# Binder variants against a PaaI family thioesterase

Target, a PaaI family thioesterase: MGSRIVEVGPGTLVLAANMTLEDHSFPTGRGPIVHGGAIATLADEALASVAFTLAVEGETTTTSGLQVDYYRPAALGRLVARAVVRHRTRRLAYCHTTVEQDDGKVVAEGRATIAYVRA

Starting minibinder: SRELIREIAELLEELIRRAAGENPEADEAAKELRSLFEMANNSDDPGRIKAILRVIVAYSRAYRGRFPGYYDELSELIQLVEELLREFQ

Predicted structure:
């Protein structure tokens, strides 16, 4: 996925990707939209990356679960995932992200449980 | 420390120079790491700086597995960034 990190903070991360006709589209009778798989990939990357912001030395992460809910069709072009760590225990991060279009409409949301393990 | 920051920046430039002639995907990865390090350098917030450096370590570990021809350089990068992180504790 040709994504770029645009903001990072402790427990926060913003990831953007440009969704193209060639690589990320799904045809409909009203024209192409962003394929649901591409949205899920962007969300998954954002959820894993936000957990990295809190990983201490000697830790890496593994995703225990991922869920993506699709709210509306997304237009081709720039999508932005805004991810947060909602809660962190000793071994787990409970992460959430929205996926938005440039106009600010939320097209999907995702959540993940991320385990911190020794690297 | 200013010396660690200089060493990391130099290693990133060396990695980009080598990758540009060899492997376009490694070149893109190295440029992403450089972009993240620039973001850290432009921040005054220790919490934000630490978060960015942790992401650099995680991405470098993933790239080390993906680009085995760059294993030693990426390992050195991880070591230097982790050393810089310890200065914030």
């Amino acid at each position: 996925m040709g994504s770029r990190i645009v903001e990072v903070g402790p427990g926060t991360l913003v990831l953007a990707a440009n969704m193209t006709l060639e690589d990320h589209s799904f045809p409909t009778g009203r024209g192409p939209i962003v394929h649901g798989g591409a949205i899920a990939t962007l969300a998954d990357e954002a959820l894993a990356s936000v957990a990295f912001t809190l990983a201490v030395e000697g830790e890496t992460t593994t995703t225990s679960g991922l869920q993506v809910d699709y709210y509306r069709p997304a237009a081709l072009g720039r999508l932005v995932a805004r991810a947060v760590v909602r809660h962190r225990t000793r071994r787990l991060a409970y992460c959430h992200t929205t996926v938005e279009q440039d106009d600010g409409k939320v097209v999907a949301e995702g959540r993940a449980t991320i385990a911190y393990v020794r690297a | 420390s200013r010396e660690l920051i200089r060493e990391i920046a130099e290693l990133l430039e060396e990695l980009i120079r080598r990758a540009a002639g060899e492997n376009p995907e490694a070149d893109e990865a190295a440029k992403e790491l450089r972009s993240l390090f620039e973001m850290a350098n432009n921040s005054d917030d220790p919490g934000r700086i630490k978060a960015i450096l942790r992401v650099i370590v995680a991405y470098s570990r993933a790239y080390r597995g993906r680009f085995p021809g760059y294993y030693d350089e990426l390992s050195e990068l991880i070591q230097l960034v982790e050393e810089l992180l310890r200065e914030f504790q």

All structures and binding effects described here were computed, not measured.

## Glutamate 82 to arginine

In the starting design, the first parent sequence, Glu82 on binder helix 4 lay against the like-charged target Glu57. By the model's reckoning, the arginine variant bound about as well, and it was not kept. Arg82 touched Glu57 without forming a salt bridge, suggesting that charge mattered little here.

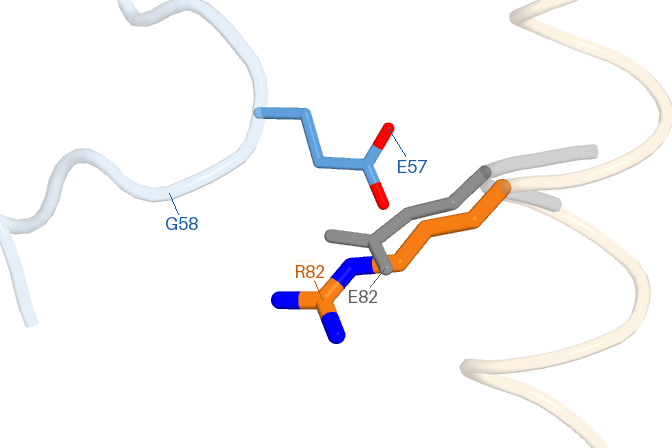
Glutamate 82 to arginine, with the old side chain gray, the new one orange and target Glu57 and Gly58 blue. The close-ups each come from a single predicted structure, whose polar contacts are dashed; some don't hold up in repeat predictions, and the text doesn't count them.

## Tyrosine 59 to phenylalanine

Tyr59, on binder helix 3, touched target Ile5 and Phe52 and hydrogen-bonded to Ser49. The variant was predicted to associate about as readily as the parent sequence, which was retained. Phe59 contacted all three residues without the hydrogen bond, so the hydroxyl seemed dispensable.

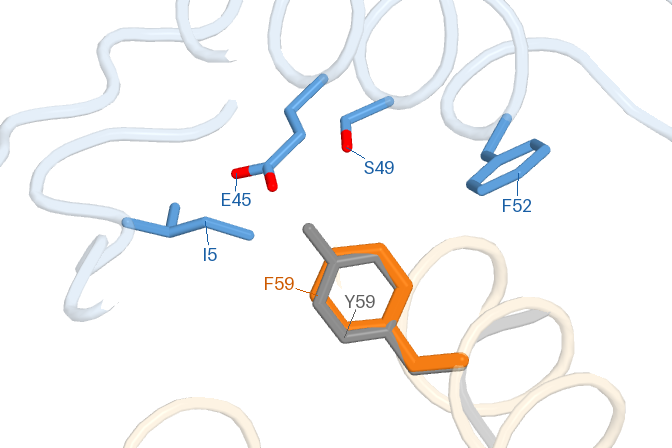
Tyrosine 59 to phenylalanine, with target Ile5, Ser49 and Phe52.

## Glutamate 82 to alanine

This change removed the binder's carboxylate beside target Glu57. The predicted hold on the target was essentially unchanged, and alanine was not adopted. Ala82 only grazed Glu57, so relieving the repulsion apparently gained little.

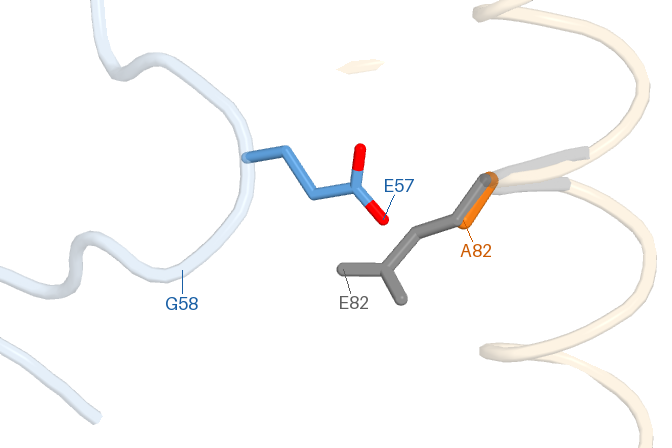
Glutamate 82 to alanine, with target Glu57 and Gly58.

## Methionine 39 to glutamine, valine 55 to isoleucine, tyrosine 59 to proline, glutamate 82 to aspartate

Binder Met39 had touched target Val8, while Val55 and Tyr59 shared target Phe52 and Glu82 met target Glu57. As modeled, the changes appeared to impair binding severely, and they were dropped. No reliable complex emerged. Proline probably disrupted helix 3, although its effect was not isolated.

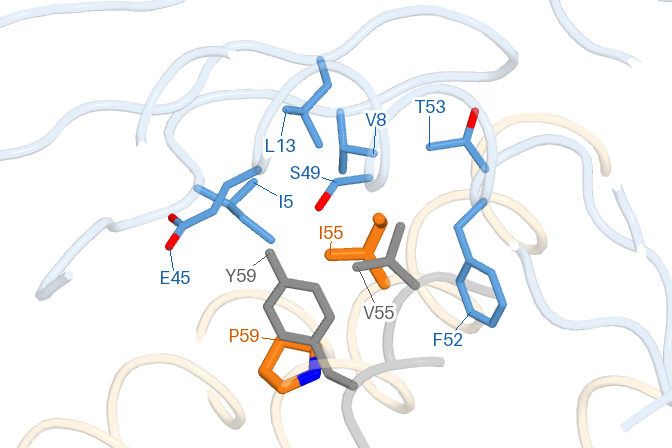
Valine 55 to isoleucine and tyrosine 59 to proline, with target Ile5, Phe52 and Thr53.

## Glutamate 32 to phenylalanine, methionine 39 to leucine, isoleucine 52 to threonine, glutamate 82 to asparagine

Glu32, on binder helix 2, had formed a salt bridge with target Arg4 and a hydrogen bond to the Ile5 backbone. Binder Met39 and Ile52 touched target Val8, and Glu82 met target Glu57. The prediction was that these changes would improve binding, and the variant became the parent sequence.

Phe32 and Leu39 both settled against target Ile5, with Leu39 also reaching Val6, while binder Tyr59 lost its Ile5 contact. Thr52 and Asn82 kept their predecessors' partners. Nonpolar cover over this target strand may have outweighed the lost polar bonds, but no single change could be credited.

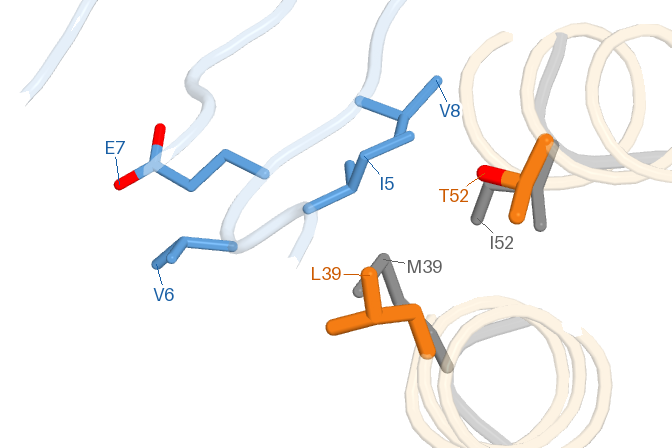
Methionine 39 to leucine and isoleucine 52 to threonine, with target Ile5 through Val8.

## Leucine 36 to isoleucine, arginine 48 to glutamate, alanine 51 to threonine, arginine 86 to leucine

Binder Leu36 had touched target Ile5, Arg48 skimmed target Val8 through Pro10, Ala51 sat against target Gly9, Pro10 and Thr53, and Arg86 paired with target Glu57. The model rated the variant a far weaker binder, and it was discarded. Its placement was uncertain; crowding at position 51 or the loss of either arginine could have contributed.

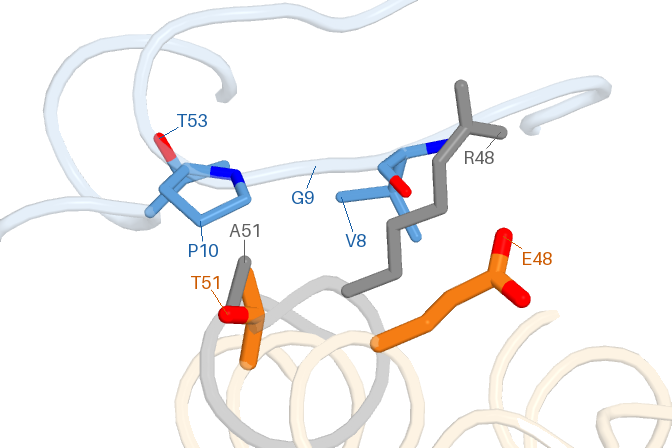
Alanine 51 to threonine and arginine 48 to glutamate, with target Val8, Pro10 and Thr53.

## Leucine 36 to isoleucine, leucine 39 to alanine, arginine 54 to leucine, alanine 58 to phenylalanine

Both binder leucines had covered target Ile5, while Arg54 and Ala58 met target Thr53 and Phe52, respectively. The variant was predicted to associate much less readily and was set aside. Phe58 reached target Ala48, Ser49 and Phe52, but binder Val55 and Tyr59 came off Phe52, and Ala39 made no lasting contact. The new ring may have displaced its neighbors.

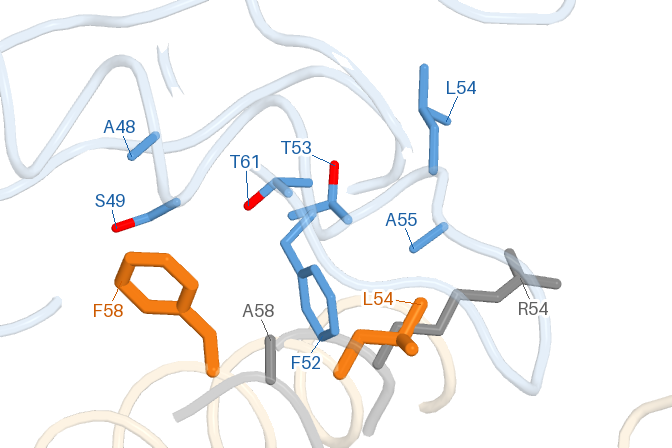
Arginine 54 to leucine and alanine 58 to phenylalanine, with target Ala48, Phe52 and Thr53.

## Alanine 62 to isoleucine

Ala62, on binder helix 3, had made no consistent contact with the target. With isoleucine, the binder's predicted hold was stronger, and this variant became the parent sequence. Ile62 rested on target Phe52, joining binder Val55, Ala58 and Tyr59 around the ring. The longer hydrophobic side chain probably covered surface that alanine could not reach.

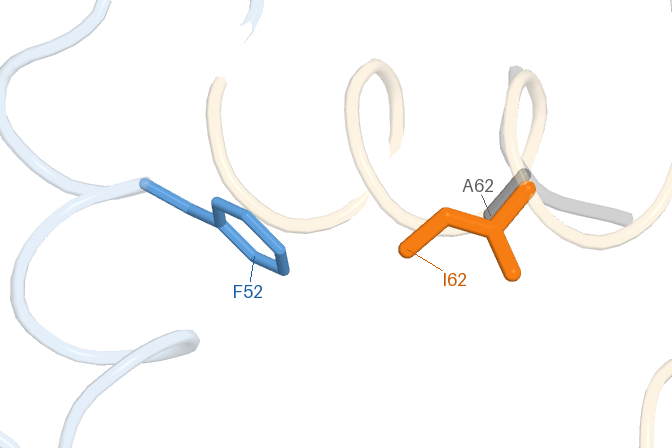
Alanine 62 to isoleucine, with target Phe52.

## Leucine 36 to alanine, arginine 48 to isoleucine, tyrosine 59 to proline, isoleucine 62 to threonine

Binder Leu36 had touched target Ile5, Arg48 hydrogen-bonded to the target Val8 backbone, and Tyr59 and Ile62 flanked target Phe52. In the model, the changes appeared to weaken binding greatly, and none was kept. The bonds to target Val8 and Ser49 disappeared, and Ala36 scarcely reached Ile5. New contacts, including a hydrogen bond from Thr62 to target Thr60, apparently could not offset those losses and a proline within the helix.

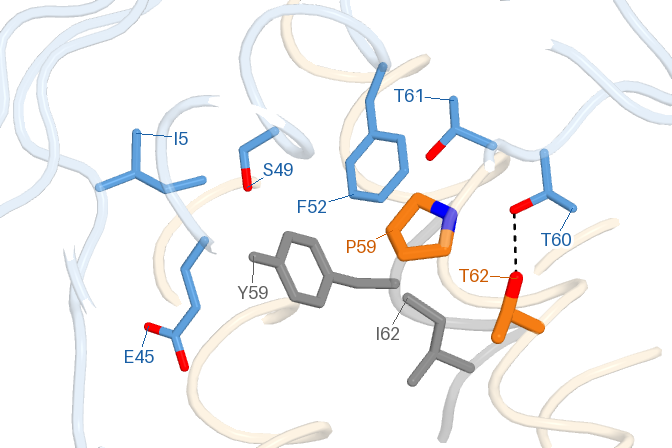
Tyrosine 59 to proline and isoleucine 62 to threonine, with target Ser49, Phe52 and Thr60.

## Glycine 47 to lysine

Gly47, early in binder helix 3, had just brushed target Pro10. The model indicated that lysine would leave binding much the same, so the parent sequence stood. Lys47 lay against Pro10, a contact perhaps too peripheral to matter.

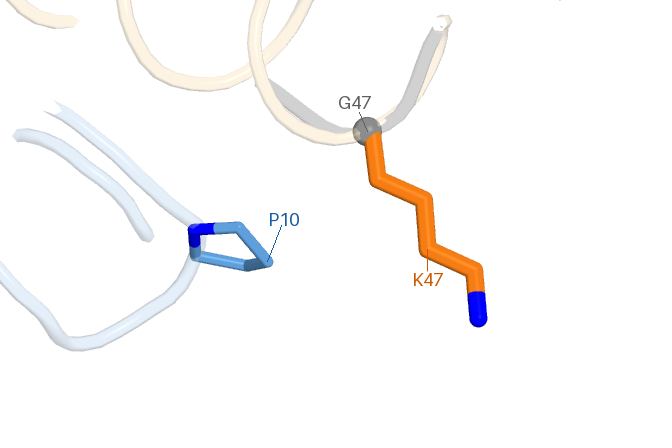
Glycine 47 to lysine, with target Pro10.

## Glutamate 28 to aspartate, phenylalanine 32 to methionine, alanine 58 to leucine, tyrosine 59 to arginine

Binder Glu28 had hydrogen-bonded to the target Gly2 backbone, Phe32 touched target Ile5, and Ala58 and Tyr59 met target Phe52. By the model's estimate, the variant roughly matched the parent sequence and did not replace it. Asp28 and Arg59 formed salt bridges with target Arg4 and Glu45, respectively, while contacts with Ile5, Ser49 and Phe52 persisted. The cost of stripping water from the charges may have canceled their benefit.

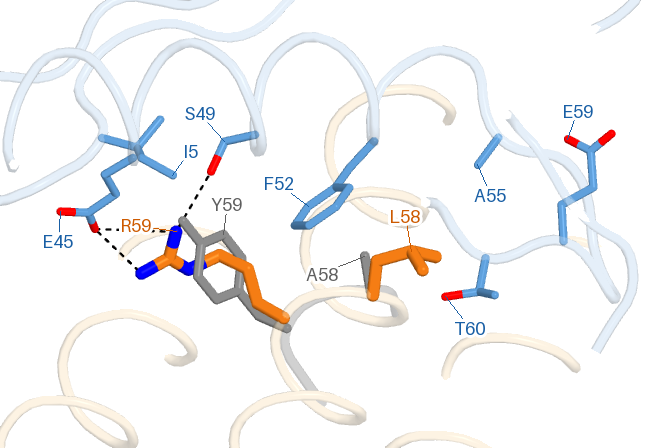
Tyrosine 59 to arginine and alanine 58 to leucine, with target Glu45, Phe52 and Thr60.

## Serine 35 to isoleucine, leucine 39 to alanine, arginine 48 to tryptophan, arginine 54 to glutamine

Binder Ser35 had no regular partner, Leu39 covered target Ile5 and Val6, and the arginines met target Val8 and Thr53. Predicted association was far poorer, and the variant was dropped. It had no dependable bound structure, but lost grip on the target strand at positions 39 and 48 was a plausible cause.

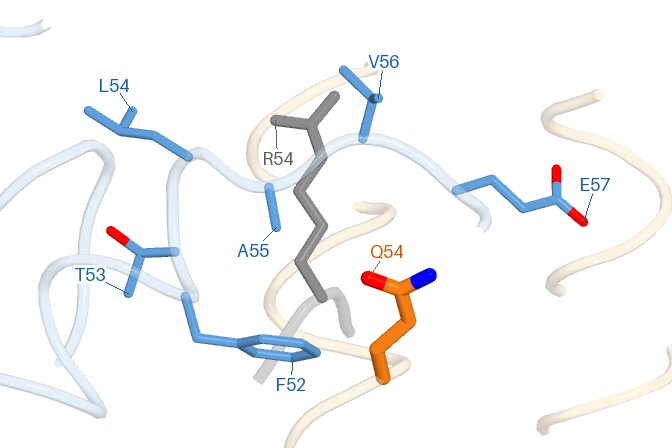
Arginine 54 to glutamine, with target Phe52 through Glu57.

## Leucine 36 to isoleucine, glycine 47 to alanine, alanine 58 to glycine, glycine 65 to aspartate

Binder Leu36 and Ala58 had touched target Ile5 and Phe52, respectively, while the glycines made little or no contact. The computed hold was about the same, and the parent sequence stayed. Ile36 kept Ile5, Ala47 met target Pro10, Gly58 nearly lost Phe52, and Asp65 found no partner. Small gains and losses may have balanced.

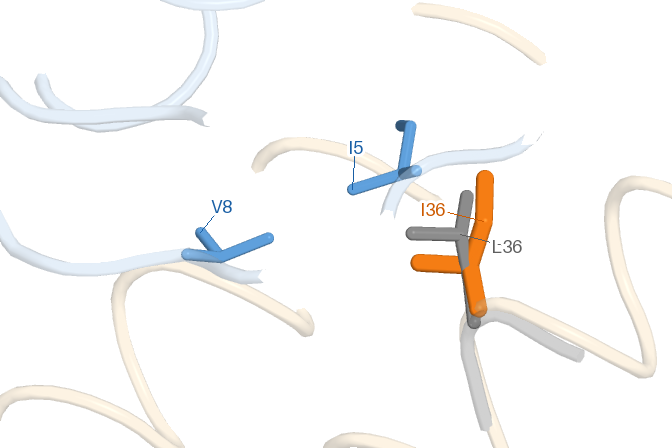
Leucine 36 to isoleucine, with target Ile5 and Val8.

## Glutamate 28 to glycine, arginine 48 to phenylalanine, arginine 54 to tyrosine, asparagine 82 to lysine

These binder residues had contacted target Gly2, Val8, Thr53 and Glu57, in that order. Modeled together, the changes appeared to damage binding badly and were rejected. The binder could not be placed with confidence. Neither Gly28 nor Phe48 could offer a side-chain hydrogen bond to the target backbone, which may have contributed.

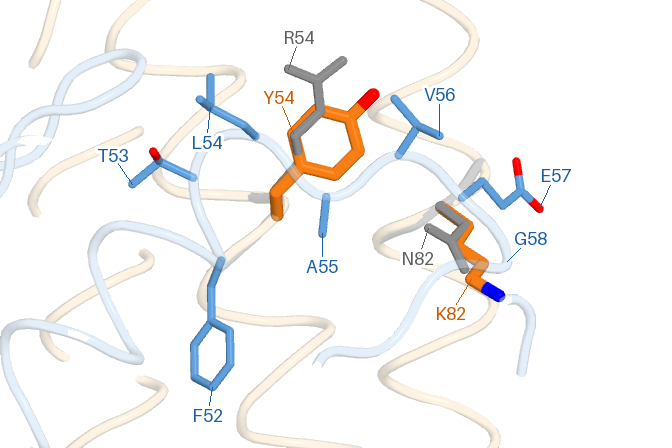
Arginine 54 to tyrosine and asparagine 82 to lysine, overlaid on the parent pose near target Thr53 and Glu57.

## Glutamate 28 to leucine, arginine 48 to phenylalanine, alanine 51 to lysine, arginine 54 to leucine

Binder Glu28 and Arg48 had bonded to the target backbone, while Ala51 and Arg54 shared target Thr53. Making these changes would, by prediction, severely compromise binding, so they were left out. No convincing arrangement was found. Besides the lost hydrogen bonds, lysine may have been too long for alanine's niche.

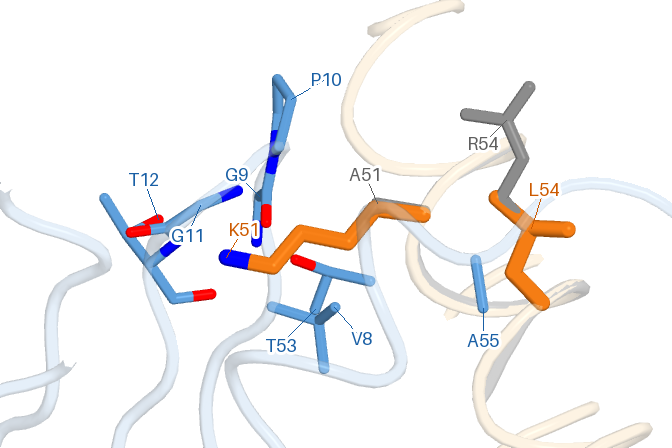
Alanine 51 to lysine and arginine 54 to leucine, overlaid on the parent pose near target Gly9, Pro10 and Thr53.

## Valine 55 to leucine

Val55, in the middle of binder helix 3, had rested on target Phe52 and Thr53. The model judged the leucine variant a much weaker binder, and valine was retained. Leu55 reached target Ile5, Val8, Leu13, Ser49 and Phe52 but left Thr53. The wider contacts did not explain the loss; leucine may have wedged between the target's strand and helix, straining the fit.

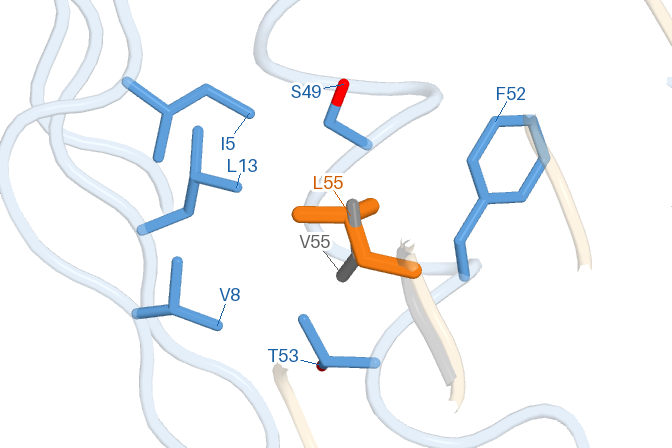
Valine 55 to leucine, with target Ile5, Val8, Leu13, Ser49, Phe52 and Thr53.

## Glutamate 28 to leucine, alanine 51 to arginine, arginine 61 to glutamine, arginine 86 to lysine

Binder Glu28 had bonded to target Gly2, Ala51 nestled against target Gly9, Pro10 and Thr53, Arg61 grazed target Glu59 and Ala119, and Arg86 paired with target Glu57. The variant was expected to associate far less readily and was not kept. No trustworthy complex resulted, though bulk at position 51 was again a suspect.

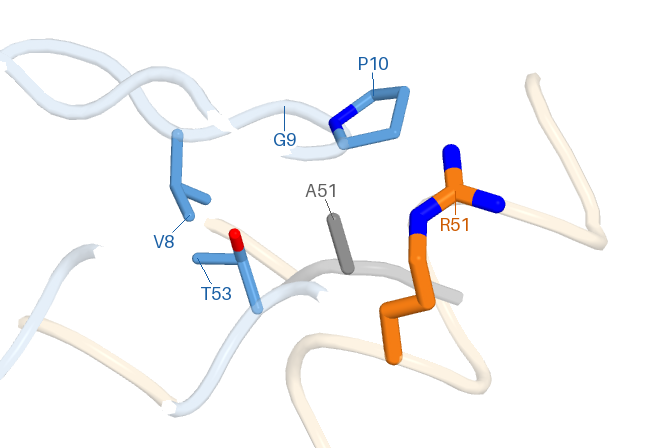
Alanine 51 to arginine, with target Gly9, Pro10 and Thr53.

## Phenylalanine 32 to tyrosine, leucine 36 to isoleucine, leucine 39 to methionine, asparagine 42 to serine

On binder helix 2, the first three residues had shared target Ile5, while Asn42 had no stable contact. The modeled hold hardly changed, and the parent sequence remained. Ile36 loosened from Ile5, but Tyr32 hydrogen-bonded to its backbone and Met39 extended to target Glu7. This face seemed tolerant of conservative changes.

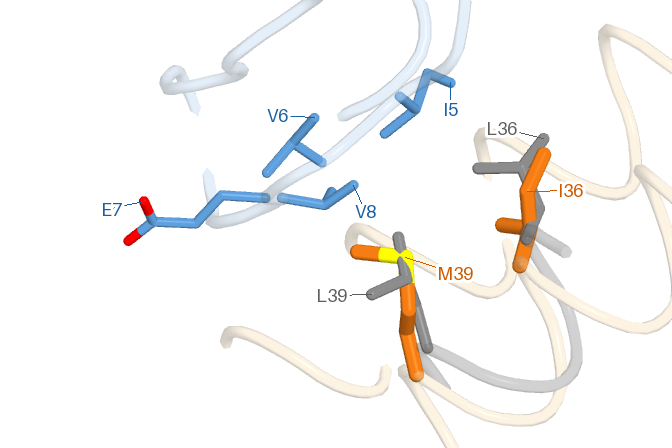
Leucine 39 to methionine and leucine 36 to isoleucine, with target Ile5 through Val8.

## Phenylalanine 32 to tyrosine, leucine 39 to phenylalanine, arginine 48 to phenylalanine, tyrosine 59 to phenylalanine

Binder Phe32 and Leu39 had covered target Ile5, while Arg48 and Tyr59 hydrogen-bonded to target Val8 and Ser49, respectively. As modeled, the combination appeared to impair binding sharply and was discarded. The binding mode was unresolved. Since Tyr32 and Phe59 had each been tolerated earlier, bulk at position 39 or the loss of Arg48 seemed the likelier cause.

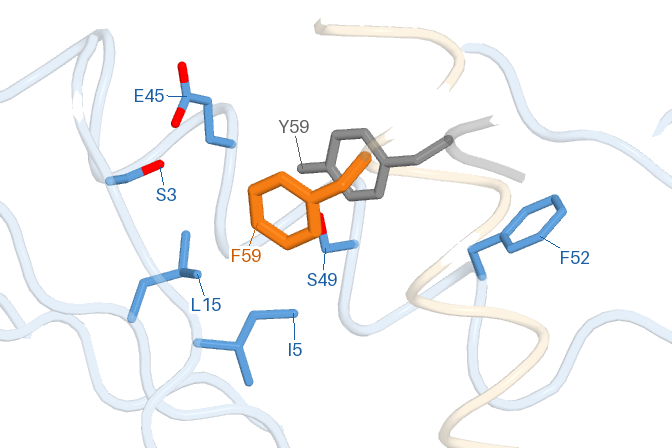
Tyrosine 59 to phenylalanine, with target Ile5, Glu45, Ser49 and Phe52.

## The resulting design

Best predicted binder: SRELIREIAELLEELIRRAAGENPEADEAAKFLRSLFELANNSDDPGRIKATLRVIVAYSRIYRGRFPGYYDELSELIQLVNELLREFQ

This design carried glutamate 32 to phenylalanine, methionine 39 to leucine, isoleucine 52 to threonine, alanine 62 to isoleucine and glutamate 82 to asparagine. It was predicted to bind better than the starting design, with a confidently modeled interface.

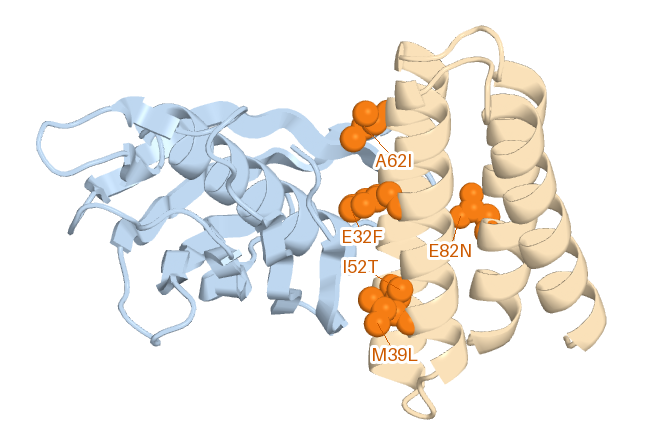
The final complex, with the target pale blue, the binder pale orange and side chains that differ from the start as orange spheres.

## What the predictions favored

The predictions favored nonpolar cover over target Ile5 and Phe52. Binder Phe32, Leu36 and Leu39 covered Ile5 and accepted similar side chains, whereas both variants with alanine at 39 fared badly. Binder Val55, Ala58, Tyr59 and Ile62 surrounded Phe52, and isoleucine at 62 was the only change shown to help on its own. Position 55 preferred compact valine to leucine, while 59 accepted phenylalanine or, alongside other changes, arginine.

The predictions also favored keeping binder Arg48 by the target Val8 backbone, small Ala51 against target Gly9 and Pro10, Arg54 on target Thr53, and Arg86 paired with target Glu57. Every variant that altered one of these was predicted to bind far worse, though always with other changes present. With the same caveat, they argued against proline at binder position 59 and phenylalanine at 58. Changing only the charge at 82, or adding salt bridges to target Arg4 and Glu45, brought no clear predicted gain.